Designing a minibinder against a bacterial PhnA domain protein

This site asks a binder to handle several kinds of chemistry at once: a target strand with backbone groups available for hydrogen bonding, a neighbouring patch of nonpolar side chains, and charges of both signs around them. The target is a bacterial PhnA protein N-terminal proteobacterial domain-containing protein, and the binder is a 64-residue minibinder. All structures and outcomes here come from computation, not from experiment.

Target sequence: MSIERRLLQQFSACEICQSTENLSVVGVEPLKNKDTEDHVLVCGNCKDQIENKKELDAFSLRGLQESIWSEKEATKVLSYRLLFRLGNMEVDWAKEAFESAYLEEDTLSWAEATGELSTSSVVHKDSNGAVLLSGDNVVLIKDLVVKGGGFTAKRGTAVRKITLVHDNPDQIEGKVEGQHIVILTQFVKKTS

Starting binder sequence: GKEKRLLFVKSTDGARMFYELDGDEPTLYIFRKDNYRFEWRDDGLWIYNINDPDDYYLAKLENQ

A model of the two together, with the target as the first chain:
């Protein structure tokens, strides 16, 4: 039985906002058990916001004030991350809910594991301190072993038309050996 | 298992990506979700191959 079917047996509504519309599951990364404990049943509207297909809407996400207190660890983690994002949009009740939330040590570690709670206004810089912009070209300044991709990108490999990882100043994305990967800015030098 | 200090960088529908930054040469790990299971336990994130019980890692995650 699929994770989605099992969650639909346990829940009849979105775990965030209690809507019954277009229910499906989202996984809370990194997945701990690859099972229902790592997934949250959400409505289509919440899912689109979680997945960044639309801007966060403070009114539709007001249920986060309740879901942050859920006994289900995955729901607490997802709620905590969403409160952080709303707080960065200057939503006052979300800031207060985030600051007063209680997460046990292991739950907080899970919430922090994706790095999204440490984001700030960001400037990307190469290994020499040169400012990086989307569309720039860079070269690797050391060999990068890519396991699971089956290659090593040698020092001097050009990576053209990079994309910035907006909320992490140490990360860019680029295509290497036909594969899109994340590259740390400390491993590159801007060429143009 | 193999214990590794890893930096989580990205999760997609098909894979999770981590860096190992020890030493002079970085390694990017790409763990395909159809081949690997991920379990958060008391001692860290356990990453193991569904088809090979000897292919597993204990990831001590770093924050960036």
């Amino acid at each position: 039985m699929s994770i989605e079917r099992r969650l639909l047996q346990q829940f009849s509504a979105c775990e965030i906002c209690q809507s019954t519309e277009n229910l499906s599951v989202v996984g809370v990364e990194p997945l701990k058990n690859k099972d229902t404990e790592d997934h949250v049943l959400v409505c289509g509207n919440c899912k689109d916001q979680i997945e960044n297909k639309k801007e966060l809407d403070a009114f539709s996400l007001r249920g986060l004030q309740e879901s942050i207190w859920s006994e289900k660890e995955a729901t607490k983690v997802l709620s905590y991350r969403l409160l952080f994002r709303l707080g960065n949009m200057e939503v006052d009740w979300a800031k207060e809910a985030f600051e007063s939330a209680y997460l046990e040590e292991d739950t907080l570690s899970w919430a922090e594991a994706t790095g999204e709670l440490s984001t700030s206004s960001v400037v990307h810089k190469d290994s020499n301190g040169a400012v990086l912009l989307s569309g720039d070209n860079v070269v690797l300044i050391k060999d990068l072993v890519v396991k699971g991709g089956g290659f090593t990108a040698k020092r001097g490999t050009a990576v053209r038309k990079i994309t910035l990882v907006h909320d992490n100043p140490d990360q860019i994305e680029g295509k290497v050996e036909g594969q899109h990967i994340v590259i740390l800015t400390q491993f590159v030098k801007k060429t143009s | 298992g193999k214990e590794k200090r890893l930096l989580f960088v990205k999760s997609t529908d098909g894979a999770r990506m981590f860096y190992e930054l020890d030493g002079d040469e970085p390694t990017l790990y790409i763990f395909r979700k159809d081949n690997y299971r991920f379990e958060w336990r008391d001692d860290g994130l356990w990453i193991y191959n569904i088809n090979d019980p000897d292919d597993y890692y204990l990831a001590k995650l770093e924050n960036q």

In the starting model, binder residues P26 to I30, mostly in strand 3, run alongside the target's V145 to G148. Binder Y19, in strand 2, lies against the target's L144, V182, L184 and F187, while binder K10, in strand 1, forms a salt bridge with target E173. Each round edits the working design, the best binder so far, and is judged against it.

1. What happens with L7A and V9L, both in the binder's first strand? Result: The variant ranks worse and is set aside. Binder L9 meets target Q171 and V182 just as valine does, but A7 loses a faint contact with target L184. Binder Y19 also loses its hydrogen bond and side-chain contact with target V182, and binder L21 leaves target L184. These indirect losses may outweigh a new contact between binder M17 and target I181.

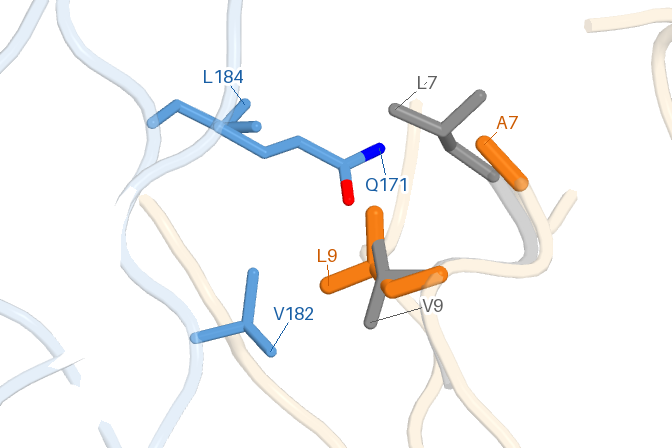
V9L and L7A near target Q171, V182 and L184, with old side chains gray, new ones orange and target residues blue. These views use one predicted model apiece and draw its polar contacts as dashes; some don't hold up in repeat predictions, and the text doesn't count them.

2. How does the binder fare with S11Y, L28W, I30S and R37N? Result: It is a far poorer predicted binder, with no reliable placement on the target. In the working design, binder L28 and I30 hydrogen-bond to the target backbone and flank target V146, whereas S11 and R37 make no lasting contact. A bulky tryptophan and a small polar serine plausibly spoil that nonpolar fit, though neither is tested alone.

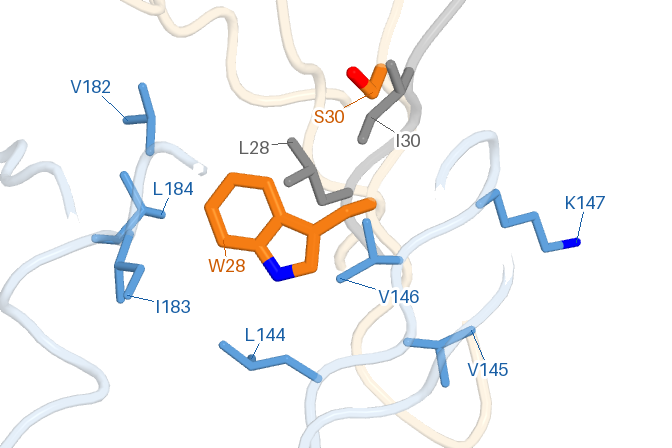
L28W and I30S with target L144 to K147 and V182 to L184.

3. What do T12D and E25V do? Result: The modelled interaction gets stronger, and both edits enter the working design. The binder's loop residue E25 sits close to target D143, putting two negative charges together. Valine keeps the contact without the charge, so relief of repulsion is a likely explanation. Binder D12, in strand 1, only grazes target E51, but its contribution cannot be separated out.

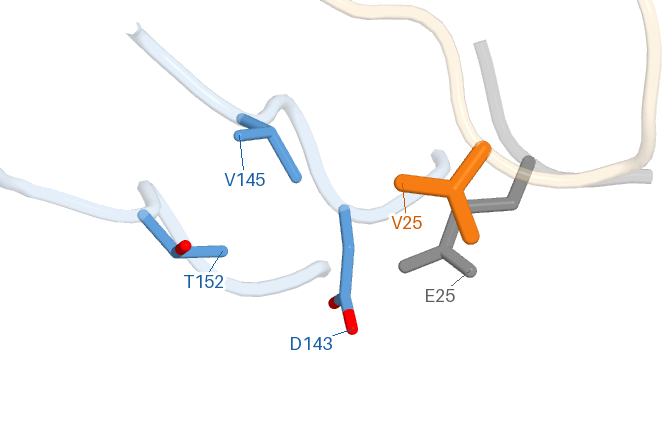
E25V beside target D143, V145 and T152.

4. What follows from D12R, L28D, W40E and R41Y? Result: The variant ranks far worse, and the model finds no convincing bound arrangement. L28D puts a charge where leucine meets the target's nonpolar V146 and I181, and burying a charge is usually costly. W40E removes a strand 4 ring that rests on target P30, L31 and K32. Binder D12 and R41 have little or no contact to lose, though any of the four edits may contribute.

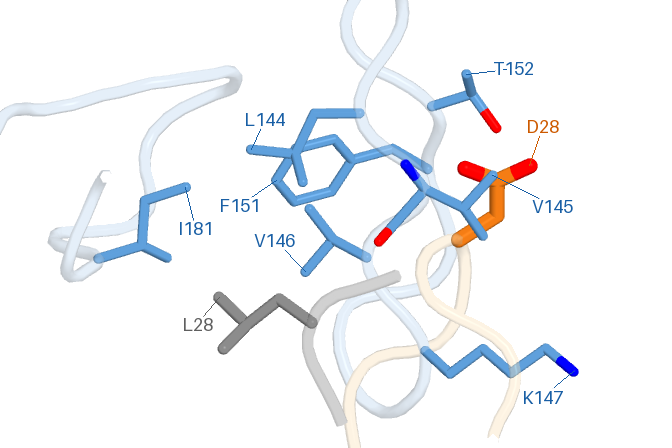
L28D laid onto the earlier design's pose, among target L144 to K147, F151, T152 and I181.

5. What does L28T do by itself? Result: The edit is predicted to be harmful, so leucine stays. Threonine keeps the backbone hydrogen bonds to target V145 and K147 and still touches V146, but it meets target L144 in place of I181. The binder shifts, and its I30 loses contact with target G148. Backbone pairing seems to be only part of this position's job, with leucine's longer nonpolar side chain supplying the reach to I181.

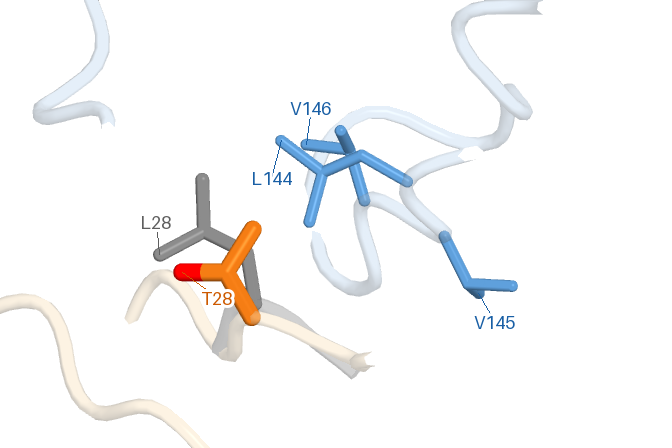
L28T with target L144, V145 and V146, the old binder laid onto the new pose.

6. How do D13N, Y19F, P26V and E62D affect the design? Result: The modelled interaction gets much weaker, leaving no trustworthy pose. Y19F removes the hydroxyl, the likely partner in a hydrogen bond to the backbone of target V182. P26V replaces a rigid loop residue nestled against target K142, L144 and F187, and D13N gives up a salt bridge with target K53. Binder E62 only brushes target A113. With several interactions at stake, the cause remains open.

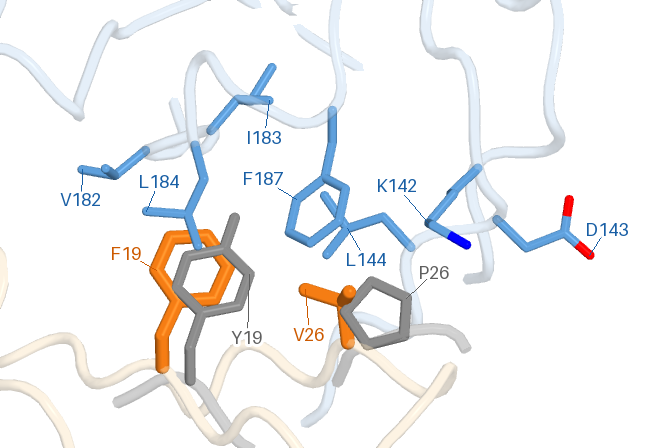
Y19F and P26V with target K142 to L144, V182 to L184 and F187.

7. What comes of L28K, I30V, W40L and N63L? Result: This is a much poorer predicted binder, and its position on the target is uncertain. Lysine brings a positive charge to the spot beside target V146 and I181, which may suit it no better than aspartate's negative one. The other edits confound that reading: I30V shortens another neighbour of target V146, W40L removes the ring beside target P30 to K32, and N63L alters a glancing contact with target A113.

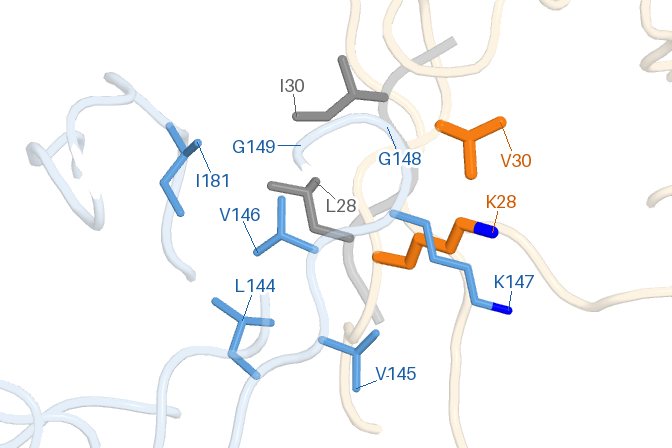
L28K and I30V laid onto the earlier design's pose, with target L144 to G149 and I181.

8. What is the effect of S11D alone? Result: The variant ranks better and becomes the working design. Neither serine nor aspartate at this strand 1 position holds a steady contact with the target. The binder settles into a shifted pose, but the contacts do not explain the gain.

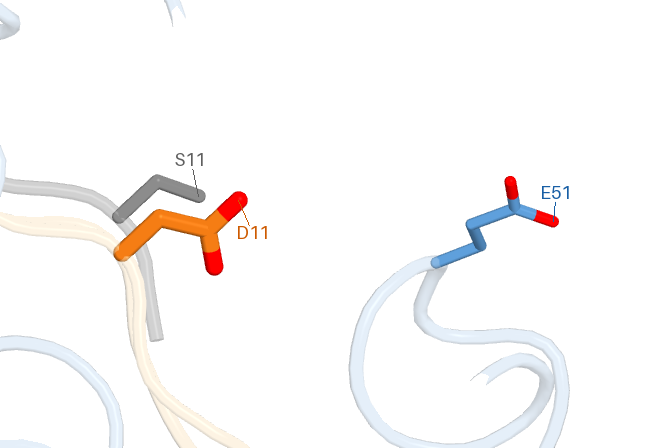
S11D shown with target E51.

9. What does P26K do on its own? Result: It is predicted to be very harmful, and the binder can no longer be placed with confidence. Binder P26 sits just before strand 3, touching target K142, L144 and F187 and making a backbone hydrogen bond with V145. Its ring probably holds the chain in shape for strand pairing. Lysine is more flexible and would also bring a positive charge near target K142.

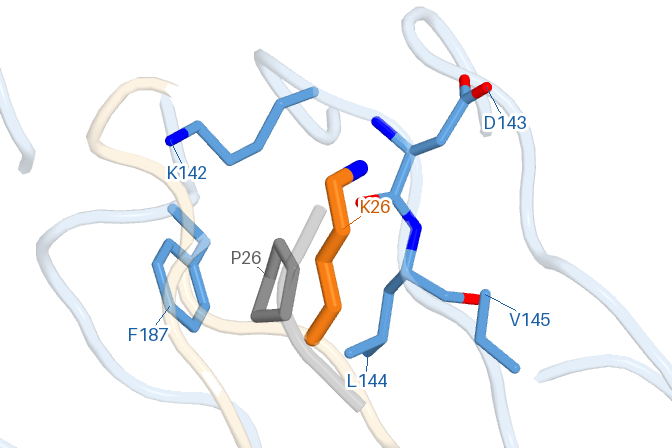
P26K laid onto the earlier design's pose, beside target K142 to V145 and F187.

10. Where do K10L, L21M, P26Y and L28H leave the design? Result: It ranks far worse, with no dependable pose. K10L removes the salt bridge to target E173, and L21M alters a loop contact with target L184 and F187. P26Y and L28H put aromatic rings at two binder positions already sensitive to single edits. Those two are reasonable suspects, but this round cannot divide the blame.

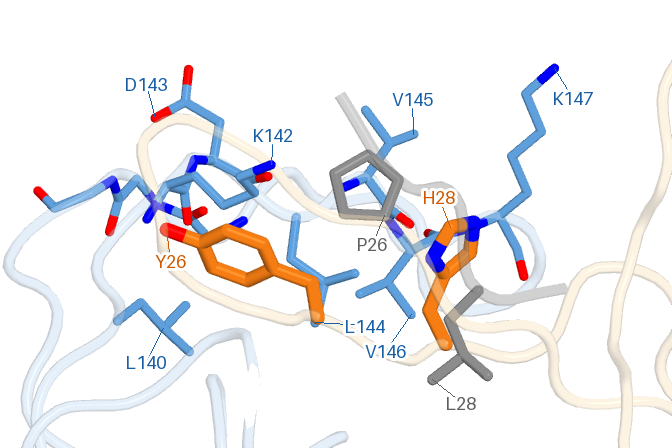
L28H and P26Y laid onto the earlier design's pose, with target residues including K142 to K147 and A153 to R155.

11. What changes with A15Q, R16M, V25T and D54N? Result: The set is predicted to be harmless, ranking about the same, and is not kept. Binder T25 touches target D143 as valine does, which fits the idea that this position mainly needs to avoid negative charge. Binder Q15 skims target Q179 and binder M17 gains contact with target I181, without a net benefit. Binder positions 16 and 54 stay off the interface.

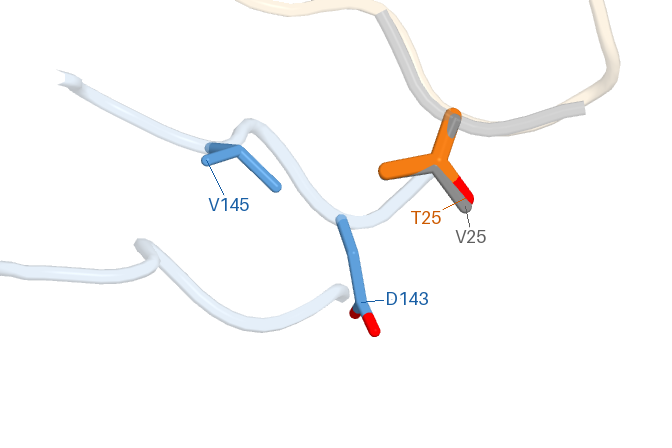
V25T next to target D143 and V145.

12. How does the design respond to K2E, L6M, F8L and W40R? Result: It becomes a better predicted binder, and all four edits are carried forward. None of these positions contacts the target steadily before or after, including binder W40, whose earlier contacts are already gone. Elsewhere, binder M17 gains target I181, binder L21 leaves target L184 and F187, and binder V25 leaves target D143. The edits, in strands 1 and 4, may adjust how the binder's sheet sits, but no direct contact accounts for the gain.

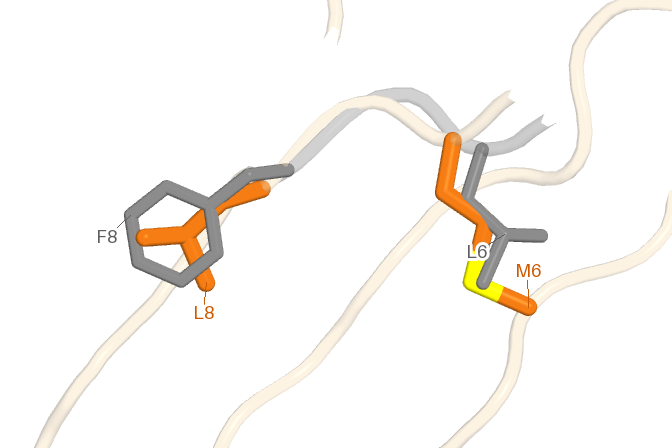
F8L and L6M, with no target residue close enough to be drawn.

13. What difference does K33R make? Result: The variant ranks about the same, and the working design keeps lysine. The edit exchanges one positive side chain for another in a binder loop, and neither engages the target in any lasting way.

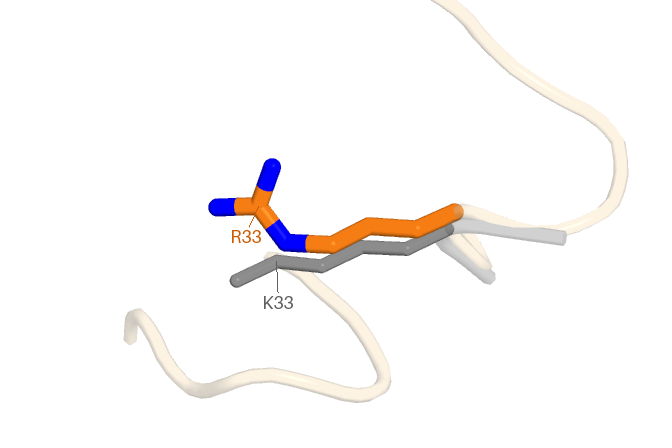
K33R, with no target residue near enough to appear.

14. What happens with Y19W and P26F? Result: The modelled interaction gets far weaker. Binder W19 keeps the hydrogen bond to the backbone of target V182 and still meets L144 and L184, but it trades close packing with V182 and F187 for I183. Binder F26 retains proline's contacts and adds target D143, while binder L28 regains target V146. Keeping contacts is evidently not enough. The larger rings may fit poorly, or proline's rigidity may be missed.

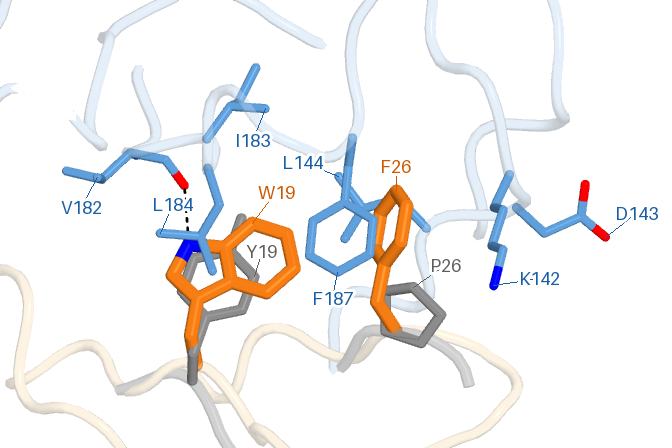
Y19W and P26F among target K142 to L144, V182 to L184 and F187.

15. What do D13P and A15L bring? Result: The modelled interaction is essentially unchanged, and neither edit is kept. Binder D13 no longer has its earlier salt bridge with target K53, so neither this loop position nor position 15 in strand 2 has a steady contact before or after. Binder I30 picks up target Q179, to no clear effect.

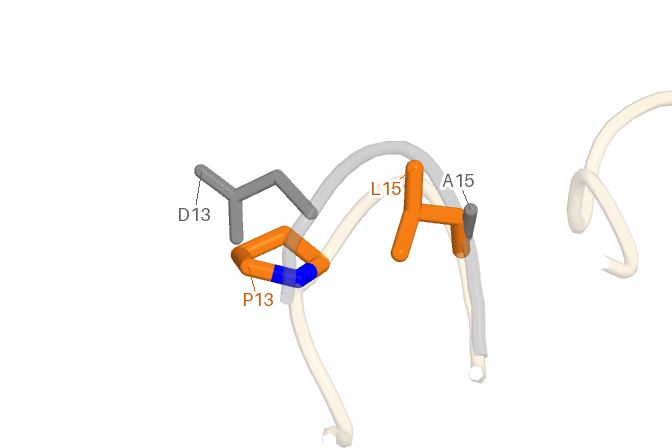
A15L and D13P, with no target residue within drawing range.

16. How does the binder fare with I30K and R32F, both in strand 3? Result: The pair is predicted to be strongly harmful, and no reliable complex emerges. Binder I30 lies against target V146 and G148 and pairs its backbone with target K147, while binder R32 has no stable contact. A lysine facing nonpolar surface, near the target's own lysine, is the likelier cause, although R32F could act through the binder's fold.

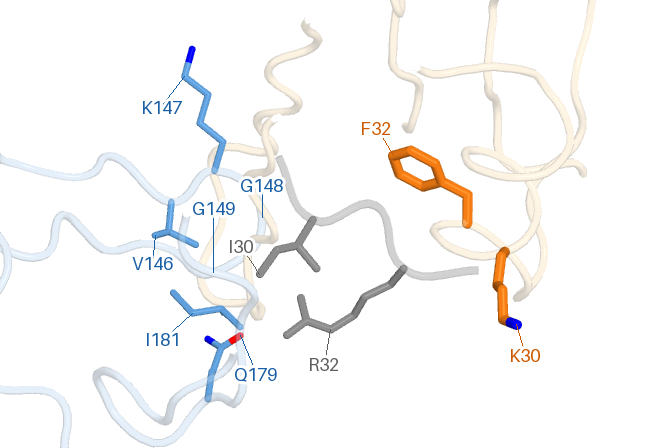
I30K and R32F laid onto the earlier design's pose, with target V146 to G149, Q179 and I181.

17. What follows from L7I, K10Y, T27M and I30L? Result: The variant ranks worse and is set aside. Binder Y10 still touches target V182 but cannot form the salt bridge with E173. Binder L30 keeps its backbone bond yet exchanges target V146 for Q179, as binder L28 picks up V146. Binder M27 preserves the contacts with target V145 and K147, and I7 loses a slight touch on target Q171. The lost charge pair and the altered fit at position 30 are both plausible causes.

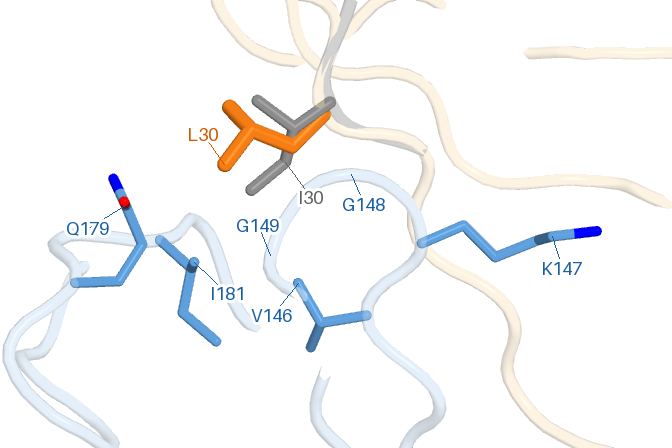
I30L with target V146 to G149, Q179 and I181.

The best design overall is the one from round 12, which ranks far better than the start and has a confidently predicted interface. It carries K2E, L6M, F8L, S11D, T12D, E25V and W40R.

Final binder sequence: GEEKRMLLVKDDDGARMFYELDGDVPTLYIFRKDNYRFERRDDGLWIYNINDPDDYYLAKLENQ

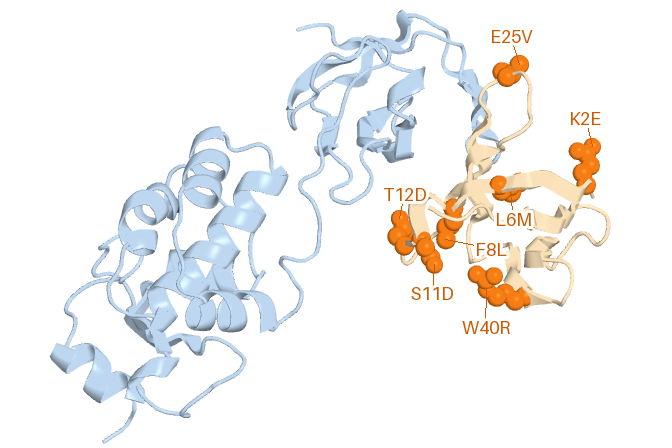
The whole final complex, with the target pale blue, the binder pale orange and side chains that differ from the start as orange spheres.

The predictions favor a binder that pairs its backbone with target V145 and K147 through positions 26, 28 and 30, and covers the nonpolar surface alongside. The clearest preferences, each backed by a single edit, are rigid proline at binder position 26, against target L144 and F187, and leucine at 28, reaching target I181. Combined edits more tentatively support isoleucine at 30 beside target V146, tyrosine at 19 to cover the nonpolar patch and hydrogen-bond to target V182, and lysine at 10 opposite target E173. Binder V9, M17, T27 and Y29 complete the interface.

The predictions also favor an uncharged residue at binder position 25, near target D143. They argue against charged, polar or oversized side chains at 28, charged or polar ones at 30, replacing the proline, and giving up the salt bridge at 10. Positions away from the interface are often more tolerant and can bring predicted gains, even where the contacts offer no explanation.